The target was a DUF1289 domain-containing protein from Shewanella. Its site was mostly helical, with adjoining loop residues, and mixed hydrophobic with charged side chains.

Target sequence: MRSLLNEIRRCIPLNLPEASLCGGKCLGCSKKMLEMLDTEVCFWESRLDDEVPGLADLKSLQRLAERTHKILKRNQLV

Starting antibody Fv: VH: QVQLVQSGAEVKKPGASVKVSCRASGYTDTDDGVSWVRQAPGQGLEWMGWISTDNGFTDYSQKLQGRVTMTTDTSTNTVYMELRTLQSDDTAVYYCARDTDLDPTPSGYDDDIVWGQGTTVTVSS VL: DVVMTQSPLSLPVTLGQPASISCRSSQSIVNRDGYTYLNWFQQGPGQSPRRLIYKVSNRDSGVPDRFSGSGSGTDFTLKISRVEAEDVGVYYCMQDTRFPLTFGGGTKVEIK

Co-folded model of the target and the binder:
């Protein structure tokens, strides 16, 4: 889990300014996806000392990260 | 449709290493995972670890941490499990089990799972 | 680690009669998403394991409807409504809510 969280922060700009997300087709989708991904990343980073993740948690986060990356790439934000 | 073919049986001496392969044939998805599970003679199933076929991220059982390495070769659809510093209680049948993520659903995580035929590893002095 | 405890260890059954296998986890295996990732596997003599049930009660593809799973929290049950000859083998519960993935000790089902 920690390795996946680190890779997500390295590859995905979770802190993009809202102004960068305005306008164009699907830019609203990018904002929603970044917010969802940021929420999950922050949850796990704050709780890994107390919570043990499982296979479903890893796959859910990996799927969300991959979908977010695909949408950002489509919108030329990465 | 997916079939998993594992490498052949191996006989090893204590202290040696073994590397077992698990090759997927047929259609596979790049975001699959592979678990390795072993079964000593007359014993139950023991999970060894898991590897993502997409990015190679691993999670190993604490018992085997430091002795086990799992790797993936996406060009051949093959996952490898290497167990080092073998002892006699590592004698077992080693299975790979590939999980294929089904379409995202609101009902949590659903998968399909396929098992390899098993690889017998015998560690004898 | 989540310890999975099965009972009984051996289950002799008469053909056509029901069978029931219990599995208990050392802690709750309800995931953050509200689902419980409790699985049941069957392993016939000399065969690779086969999943029967996932997420407590869902039958895997091709699994006969005489197999059913139930339970919640820490207590789970696999039922076979009418045991057939092909049902012989060892049955394992397994949780994948929390790493490491852990199996129960197994229940050997045999025809008496």
């Amino acid at each position: 889990m920690r390795s996946l969280l680190n890779e997500i922060r390295r590859c995905i700009p979770l802190n993009l300014p809202e102004a960068s997300l305005c306008g164009g087709k699907c830019l609203g989708c990018s904002k929603k996806m970044l917010e969802m991904l940021d929420t999950e990343v922050c949850f796990w980073e704050s709780r890994l000392d107390d919570e043990v993740p499982g296979l479903a948690d890893l796959k859910s986060l990996q799927r969300l990260a991959e979908r977010t990356h695909k949408i950002l790439k489509r919108n030329q934000l990465v | 449709q997916v079939q998993l073919v594992q490498s052949g049986a191996e006989v090893k001496k204590p202290g040696a290493s073994v590397k077992v392969s698990c090759r997927a044939s047929g259609y596979t998805d790049t975001d699959d995972g592979v678990s390795w599970v072993r079964q000593a003679p007359g014993q139950g199933l023991e999970w060894m670890g898991w590897i993502s076929t997409d990015n190679g991220f691993t999670d190993y059982s604490q018992k085997l941490q430091g002795r086990v390495t799992m790797t993936t070769d996406t060009s051949t659809n093959t996952v490898y499990m290497e167990l080092r510093t073998l002892q006699s209680d590592d004698t077992a049948v080693y299975y790979c089990a590939r999980d294929t993520d089904l379409d995202p659903t609101p009902s949590g995580y659903d998968d399909d799972i396929v098992w390899g035929q098993g690889t017998t590893v015998t560690v004898s002095s | 680690d989540v310890v999975m405890t099965q009972s009984p260890l051996s289950l002799p059954v008469t053909l056509g009669q029901p069978a029931s296998i219990s599995c208990r986890s050392s802690q709750s295996i309800v995931n953050r998403d509200g689902y419980t990732y409790l699985n049941w596997f069957q392993q016939g003599p000399g065969q690779s394991p086969r999943r029967l049930i996932y997420k407590v009660s869902n039958r895997d593809s091709g699994v006969p409807d005489r197999f059913s799973g139930s339970g919640s929290g820490t207590d789970f049950t696999l039922k076979i409504s009418r045991v057939e000859a092909e049902d012989v083998g060892v049955y394992y519960c397994m949780q994948d809510t929390r790493f490491p993935l852990t199996f129960g000790g197994g229940t050997k089902v045999e025809i008496k």

H: and L: mark the binder's heavy and light chains, each numbered sequentially rather than by an antibody scheme; unprefixed residues belong to the target. All structures and binding changes were computed predictions, not measurements. The starting design, the first baseline, had no reliable pose.

## Variant 1

The predicted interaction between the target and the H:Asp99→Gln/L:Phe99→Ser variant suffered. The edits removed a charge from CDR-H3 and an aromatic ring from CDR-L3. Neither design docked convincingly, so contacts could not explain the decline.

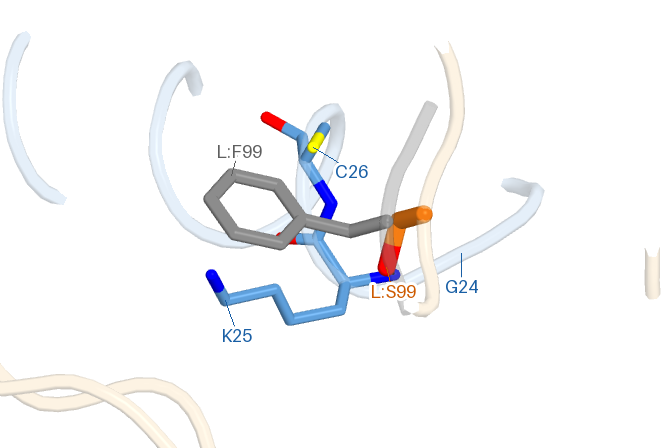
L:Phe99→Ser near Gly24, Lys25 and Cys26, with the old binder laid onto the new pose (old side chain gray, new orange, target blue). The close-ups each come from a single predicted structure, whose polar contacts are dashed; the text follows the consensus of the predictions, so the two can differ.

## Variant 2

H:Asn55→Lys strengthened predicted binding and became the baseline. A credible pose appeared, with this CDR-H2 lysine grazing Glu7. A positive charge may have suited that acidic neighbour, but so slight a contact hardly explained the gain.

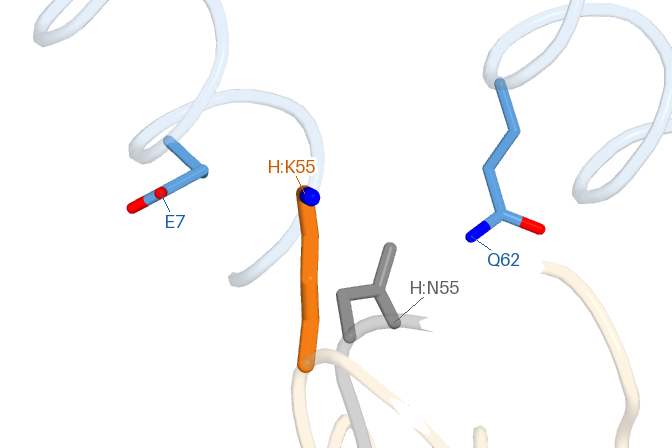
H:Asn55→Lys with Glu7 and Gln62.

## Variant 3

With L:Tyr37→Ser, binding was predicted to be poorer. The CDR-L1 tyrosine had rested against Ala56, and with serine the pose became uncertain. The small polar side chain probably could not replace that packing.

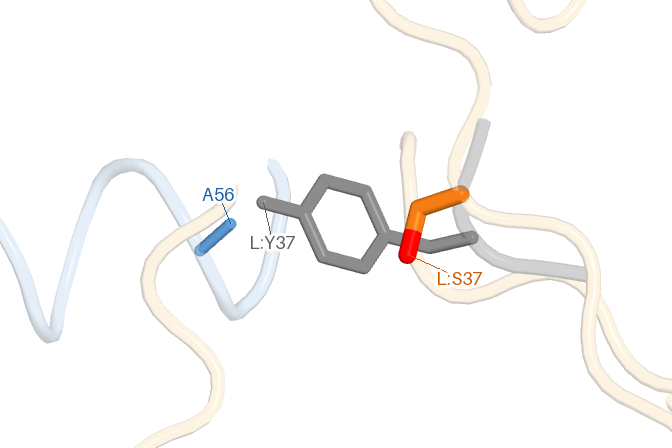
L:Tyr37→Ser with Ala56.

## Variant 4

The H:Asp32→Gly/H:Ser107→Asp/L:Phe99→Leu variant's predicted affinity stayed about level with the baseline's. L:Leu99 kept the backbone hydrogen bond to Pro53 and the packing on Gly54, trading Leu55 for Leu58, so an aliphatic side chain seemed acceptable there. In CDR-H1, H:Gly32 brushed Gln62 instead of Lys59, while position 107 in CDR-H3 still made no lasting contact.

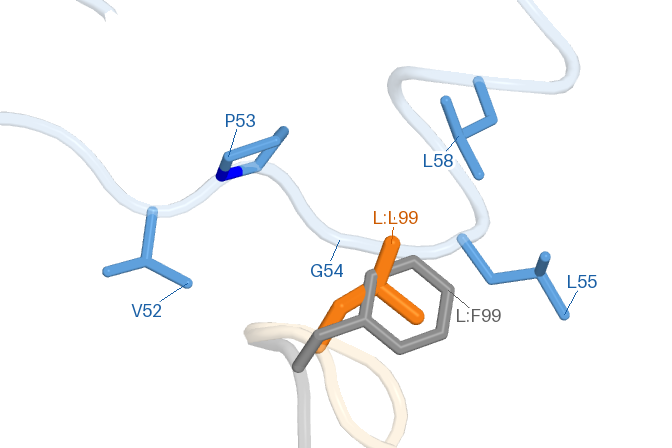
L:Phe99→Leu with Pro53, Gly54, Leu55 and Leu58.

## Variant 5

For H:Asp32→Val/H:Phe57→Gln/H:Gly108→Arg/H:Tyr109→Leu, the model indicated severely impaired binding. No dependable pose remained. H:Phe57 in CDR-H2 had packed against Ser3, Leu4 and Glu7, and H:Tyr109 in CDR-H3 against Leu55, Ala56 and Lys59. Losing both rings, or placing arginine near Arg63, could have been responsible, but no edit was isolated.

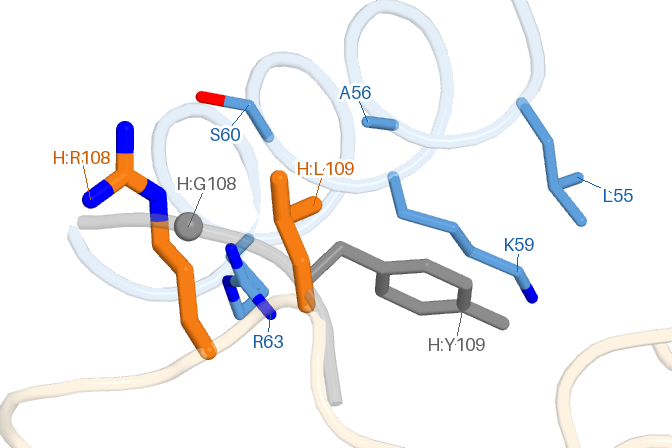
H:Tyr109→Leu/H:Gly108→Arg laid onto the earlier pose, with Leu55, Ala56, Lys59 and Arg63.

## Variant 6

For H:Gly33→Tyr/H:Trp50→Tyr/L:Arg32→Ile/L:Arg98→Thr, expected binding was weaker than the baseline's. The pose became unreliable. L:Arg32 in CDR-L1 had formed a salt bridge with Glu40, which isoleucine could not, and H:Trp50 in CDR-H2 had covered Leu55 and Leu58. The other replaced residues, in CDR-H1 and CDR-L3, had touched the target only lightly. The cause remained unresolved.

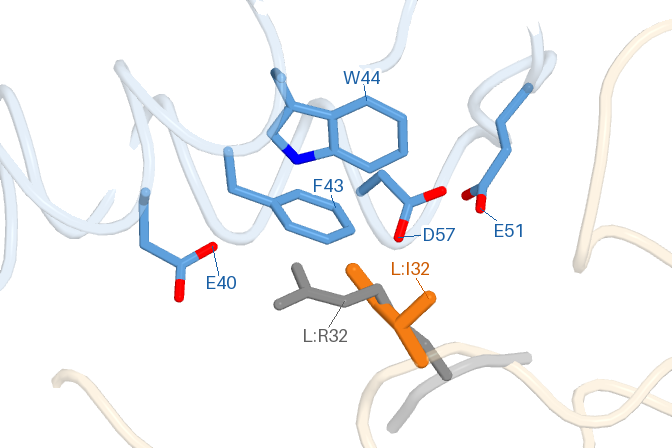
L:Arg32→Ile with Glu40, Phe43, Trp44, Glu51 and Asp57.

## Variant 7

The modelled interaction between the target and the H:Lys55→Gly/H:Asp101→Glu/L:Phe99→Leu variant was essentially unaffected. Glycine gave up the light touch on Glu7, suggesting that the lysine was dispensable in this setting. H:Glu101 in CDR-H3 preserved the salt bridge to Arg63, and L:Leu99 extended its packing to Pro53 and Leu58. The baseline stood.

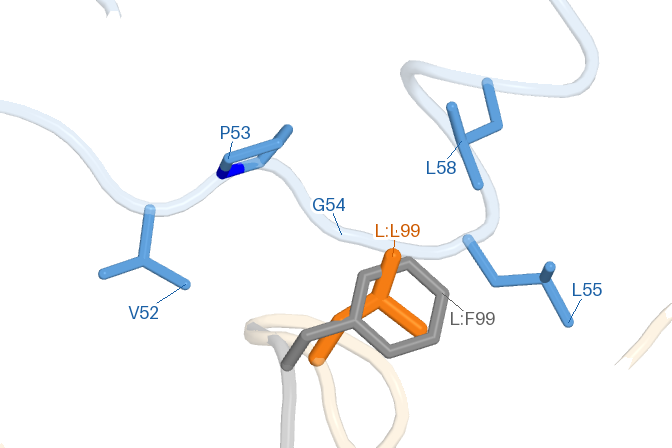
L:Phe99→Leu with Val52, Pro53, Gly54, Leu55 and Leu58.

## Variant 8

H:Asp32→Phe/L:Phe99→Asn weakened predicted binding. The pose was no longer trustworthy. L:Phe99 had lain against Gly54 and Leu55, a nonpolar surface probably ill suited to asparagine, although the added bulk near Lys59 could also have hurt.

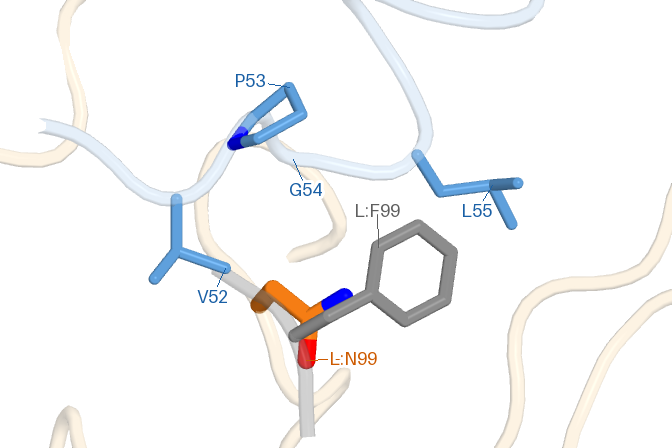
L:Phe99→Asn with Val52, Pro53, Gly54 and Leu55.

## Variant 9

With H:Trp50→Leu/L:Phe99→Leu, binding was predicted to be far better, and both edits were kept. The pose shifted: H:Leu50 met Gln62 where tryptophan had met Leu55 and Leu58, and H:Ser52 gained a hydrogen bond to Glu66. L:Leu99 held its backbone bond to Pro53 and reached Leu58. Since L:Leu99 had appeared in neutral variants, the smaller H:Leu50, perhaps in concert with it, plausibly let CDR-H2 settle against the helix.

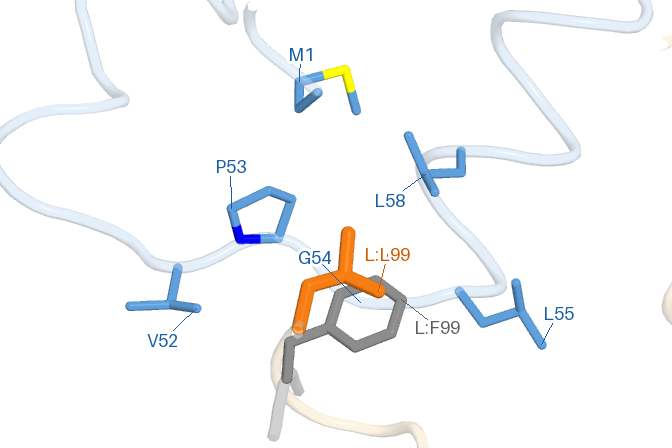
L:Phe99→Leu with Met1, Pro53, Gly54, Leu55 and Leu58.

## Variant 10

The H:Asp99→Glu variant's computed affinity stayed roughly at the baseline's. Either acid formed a salt bridge with Lys59, so the extra length seemed to matter little. New bridges from H:Asp32 to Arg63 and L:Arg32 to Glu51 brought no clear benefit, and the edit was set aside.

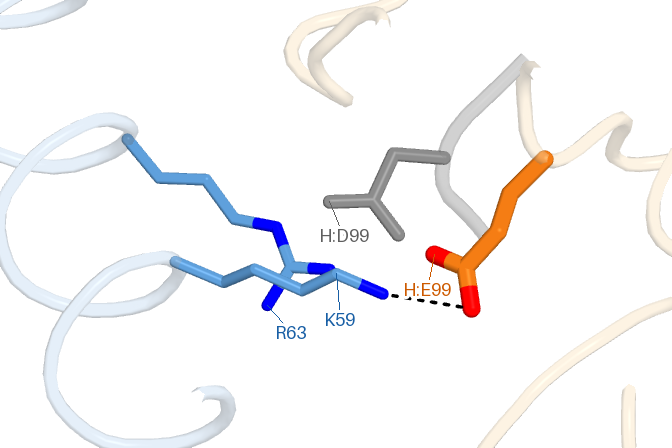
H:Asp99→Glu with Lys59 and Arg63, the old binder laid onto the new pose.

## Variant 11

For H:Asp99→Glu/L:Tyr35→Asp/L:Tyr37→Leu/L:Asp96→Tyr, the model indicated improved binding, making this the baseline. H:Glu99 now packed on Lys59, whose salt bridge passed to H:Asp103, and L:Arg32 paired with Glu51. In CDR-L3, L:Tyr96 retained the backbone bond and packing with Leu55, perhaps suiting that hydrophobic neighbour better than aspartate. Neither new CDR-L1 residue made a steady contact. H:Glu99 alone had been neutral, so the light-chain edits probably contributed.

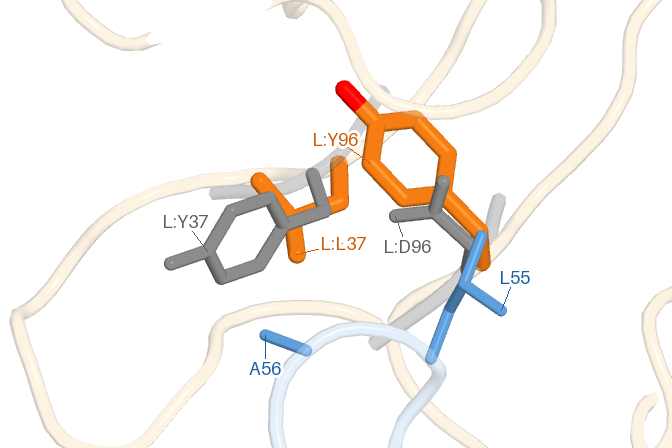
L:Asp96→Tyr/L:Tyr37→Leu with Leu55 and Ala56.

## Variant 12

For H:Asp59→Tyr, expected binding was far weaker than the baseline's. This CDR-H2 aspartate had hydrogen-bonded to the backbone of Met1 and Leu4 and packed against them and Leu58. With tyrosine, no credible pose was found, suggesting that these surroundings could not absorb the lost bonds or added bulk.

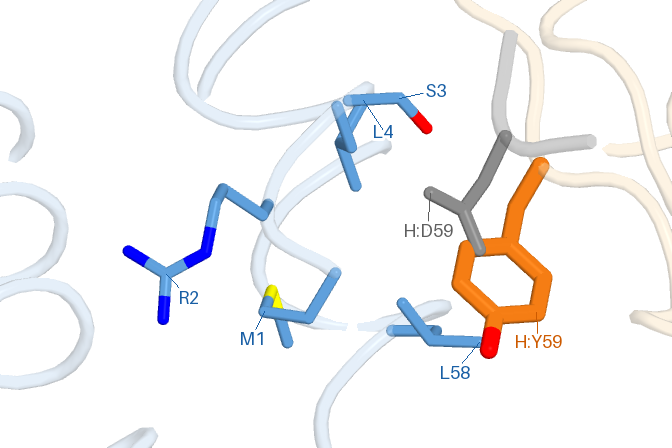
H:Asp59→Tyr with Met1, Leu4 and Leu58.

## Variant 13

The predicted interaction between the target and the H:Leu50→Met/H:Lys55→Arg/H:Phe57→Tyr/L:Leu99→Met variant suffered badly. Though conservative, the edits all struck interface residues, and the pose became uncertain. H:Phe57 had nestled among Ile8, Cys11, Ile12, Ala65, Glu66 and His69, possibly leaving no room for a hydroxyl. H:Lys55 had packed on Cys11 and His69, and both leucines on Leu58. No single edit could be blamed.

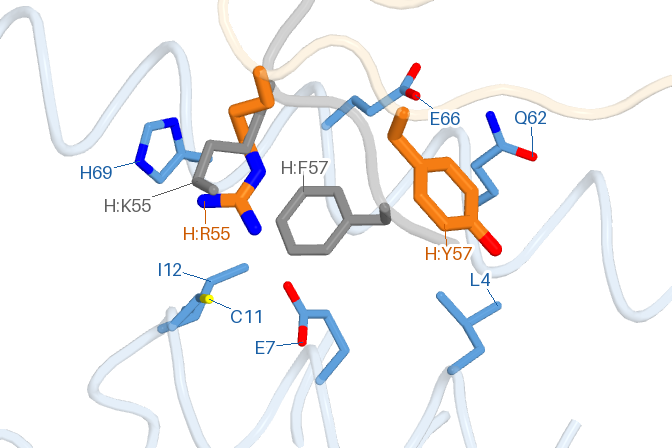
H:Phe57→Tyr/H:Lys55→Arg with Cys11, Ile12, Gln62, Glu66 and His69.

## Variant 14

H:Asp29→Phe/H:Lys55→Ser/L:Tyr96→Glu/L:Leu101→Pro greatly weakened predicted binding. H:Ser55 touched Glu66 but lost the backbone bond to it and the packing on Cys11 and His69, while H:Phe57 left Ile8. Both CDR-L3 positions kept their Leu55 contacts, and position 29 in CDR-H1 still had none that lasted. A loosened CDR-H2 was one plausible cause, and the charge restored beside Leu55 another.

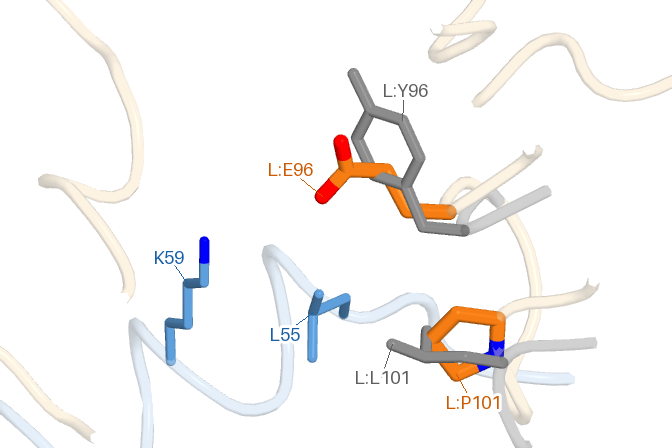
L:Tyr96→Glu/L:Leu101→Pro with Leu55 and Lys59.

## Variant 15

With H:Asp59→Tyr/H:Leu102→Met/L:Leu101→Pro, binding was predicted to be better, and all were carried forward. H:Tyr59 gave up the aspartate's hydrogen bonds but packed on Met1 and Leu58. H:Met102 in CDR-H3 still skimmed Leu55, and L:Pro101 still rested on it. Elsewhere, H:Asp31 gained a salt bridge to Arg67, and H:Asp103 packed on Ala56 and Lys59. The tyrosine had been very costly alone, so its partners presumably helped accommodate it, though the contacts did not show how.

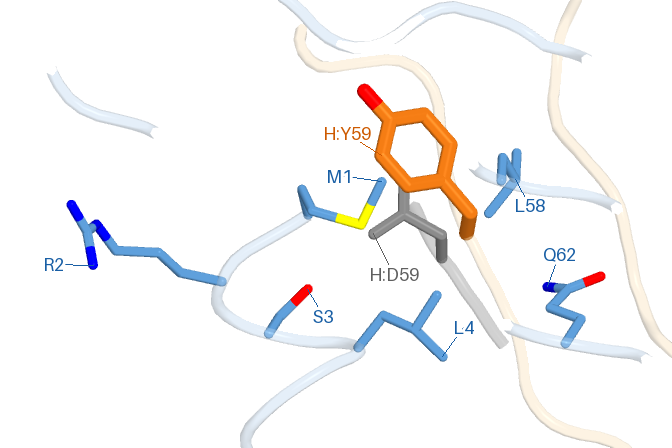
H:Asp59→Tyr with Met1, Leu4, Leu58 and Gln62.

## Variant 16

The L:Asp60→Ala variant's predicted affinity stayed about level, and the baseline was retained. Neither side chain at this CDR-L2 position engaged the target. H:Asp103 lost its packing on Leu55 and Ala56 and its backbone bond to Lys59, at little apparent cost.

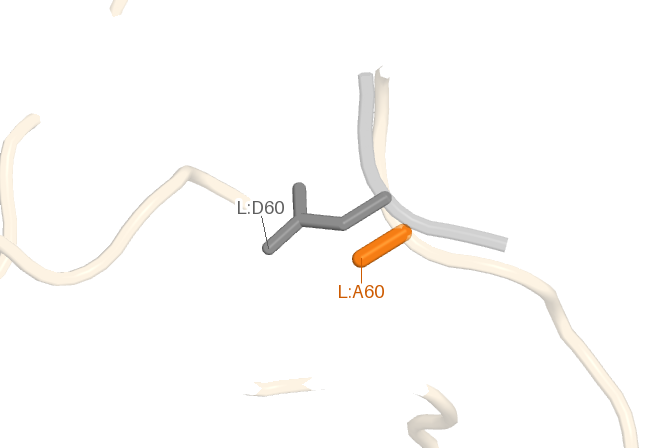
L:Asp60→Ala, with no target residue close enough to be drawn.

## What the predictions favored

Variant 15 was the best design overall, with a confidently modelled interface and far better predicted binding than the start. It carried H:Trp50→Leu/H:Asn55→Lys/H:Asp59→Tyr/H:Asp99→Glu/H:Leu102→Met and L:Tyr35→Asp/L:Tyr37→Leu/L:Asp96→Tyr/L:Phe99→Leu/L:Leu101→Pro.

Final sequence: VH: QVQLVQSGAEVKKPGASVKVSCRASGYTDTDDGVSWVRQAPGQGLEWMGLISTDKGFTYYSQKLQGRVTMTTDTSTNTVYMELRTLQSDDTAVYYCARETDMDPTPSGYDDDIVWGQGTTVTVSS VL: DVVMTQSPLSLPVTLGQPASISCRSSQSIVNRDGDTLLNWFQQGPGQSPRRLIYKVSNRDSGVPDRFSGSGSGTDFTLKISRVEAEDVGVYYCMQYTRLPPTFGGGTKVEIK

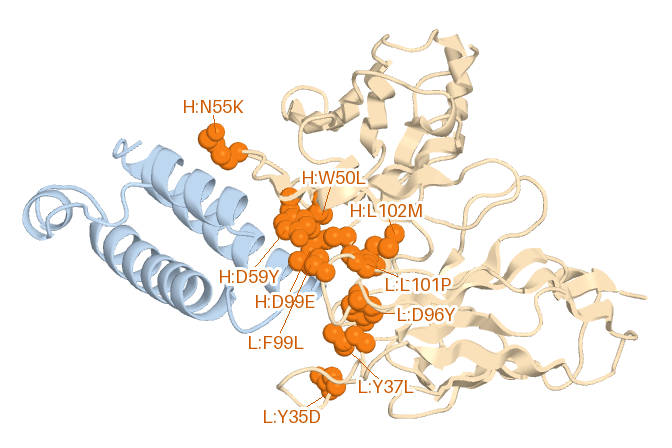
The final complex, with the target pale blue, the binder pale orange and side chains that differ from the start as orange spheres.

The predictions favored nonpolar cover over Leu55 and Leu58, supplied by leucines at H:50 and L:99 together with H:Trp47, H:Tyr59, L:Tyr96 and L:Pro101. CDR-L3 also paired its backbone with Pro53 and Leu55. In CDR-H2, they favored phenylalanine at H:57, lodged between the helices around Ile8 and Ala65, a long lysine at H:55 reaching Cys11 and His69, and hydrogen bonds to Glu66 from H:Ser52 and the nearby backbone. Around this core, the preferred design placed acids near Lys59 and Arg67, and L:Arg32 against Glu51 and Asp57.

Variants with polar residues at L:99, replacements for H:Phe57 or loss of L:Arg32 were disfavored, although each included other edits. The predictions also argued against L:Tyr37→Ser in the early pose, and against H:Asp59→Tyr without accompanying edits near Leu55.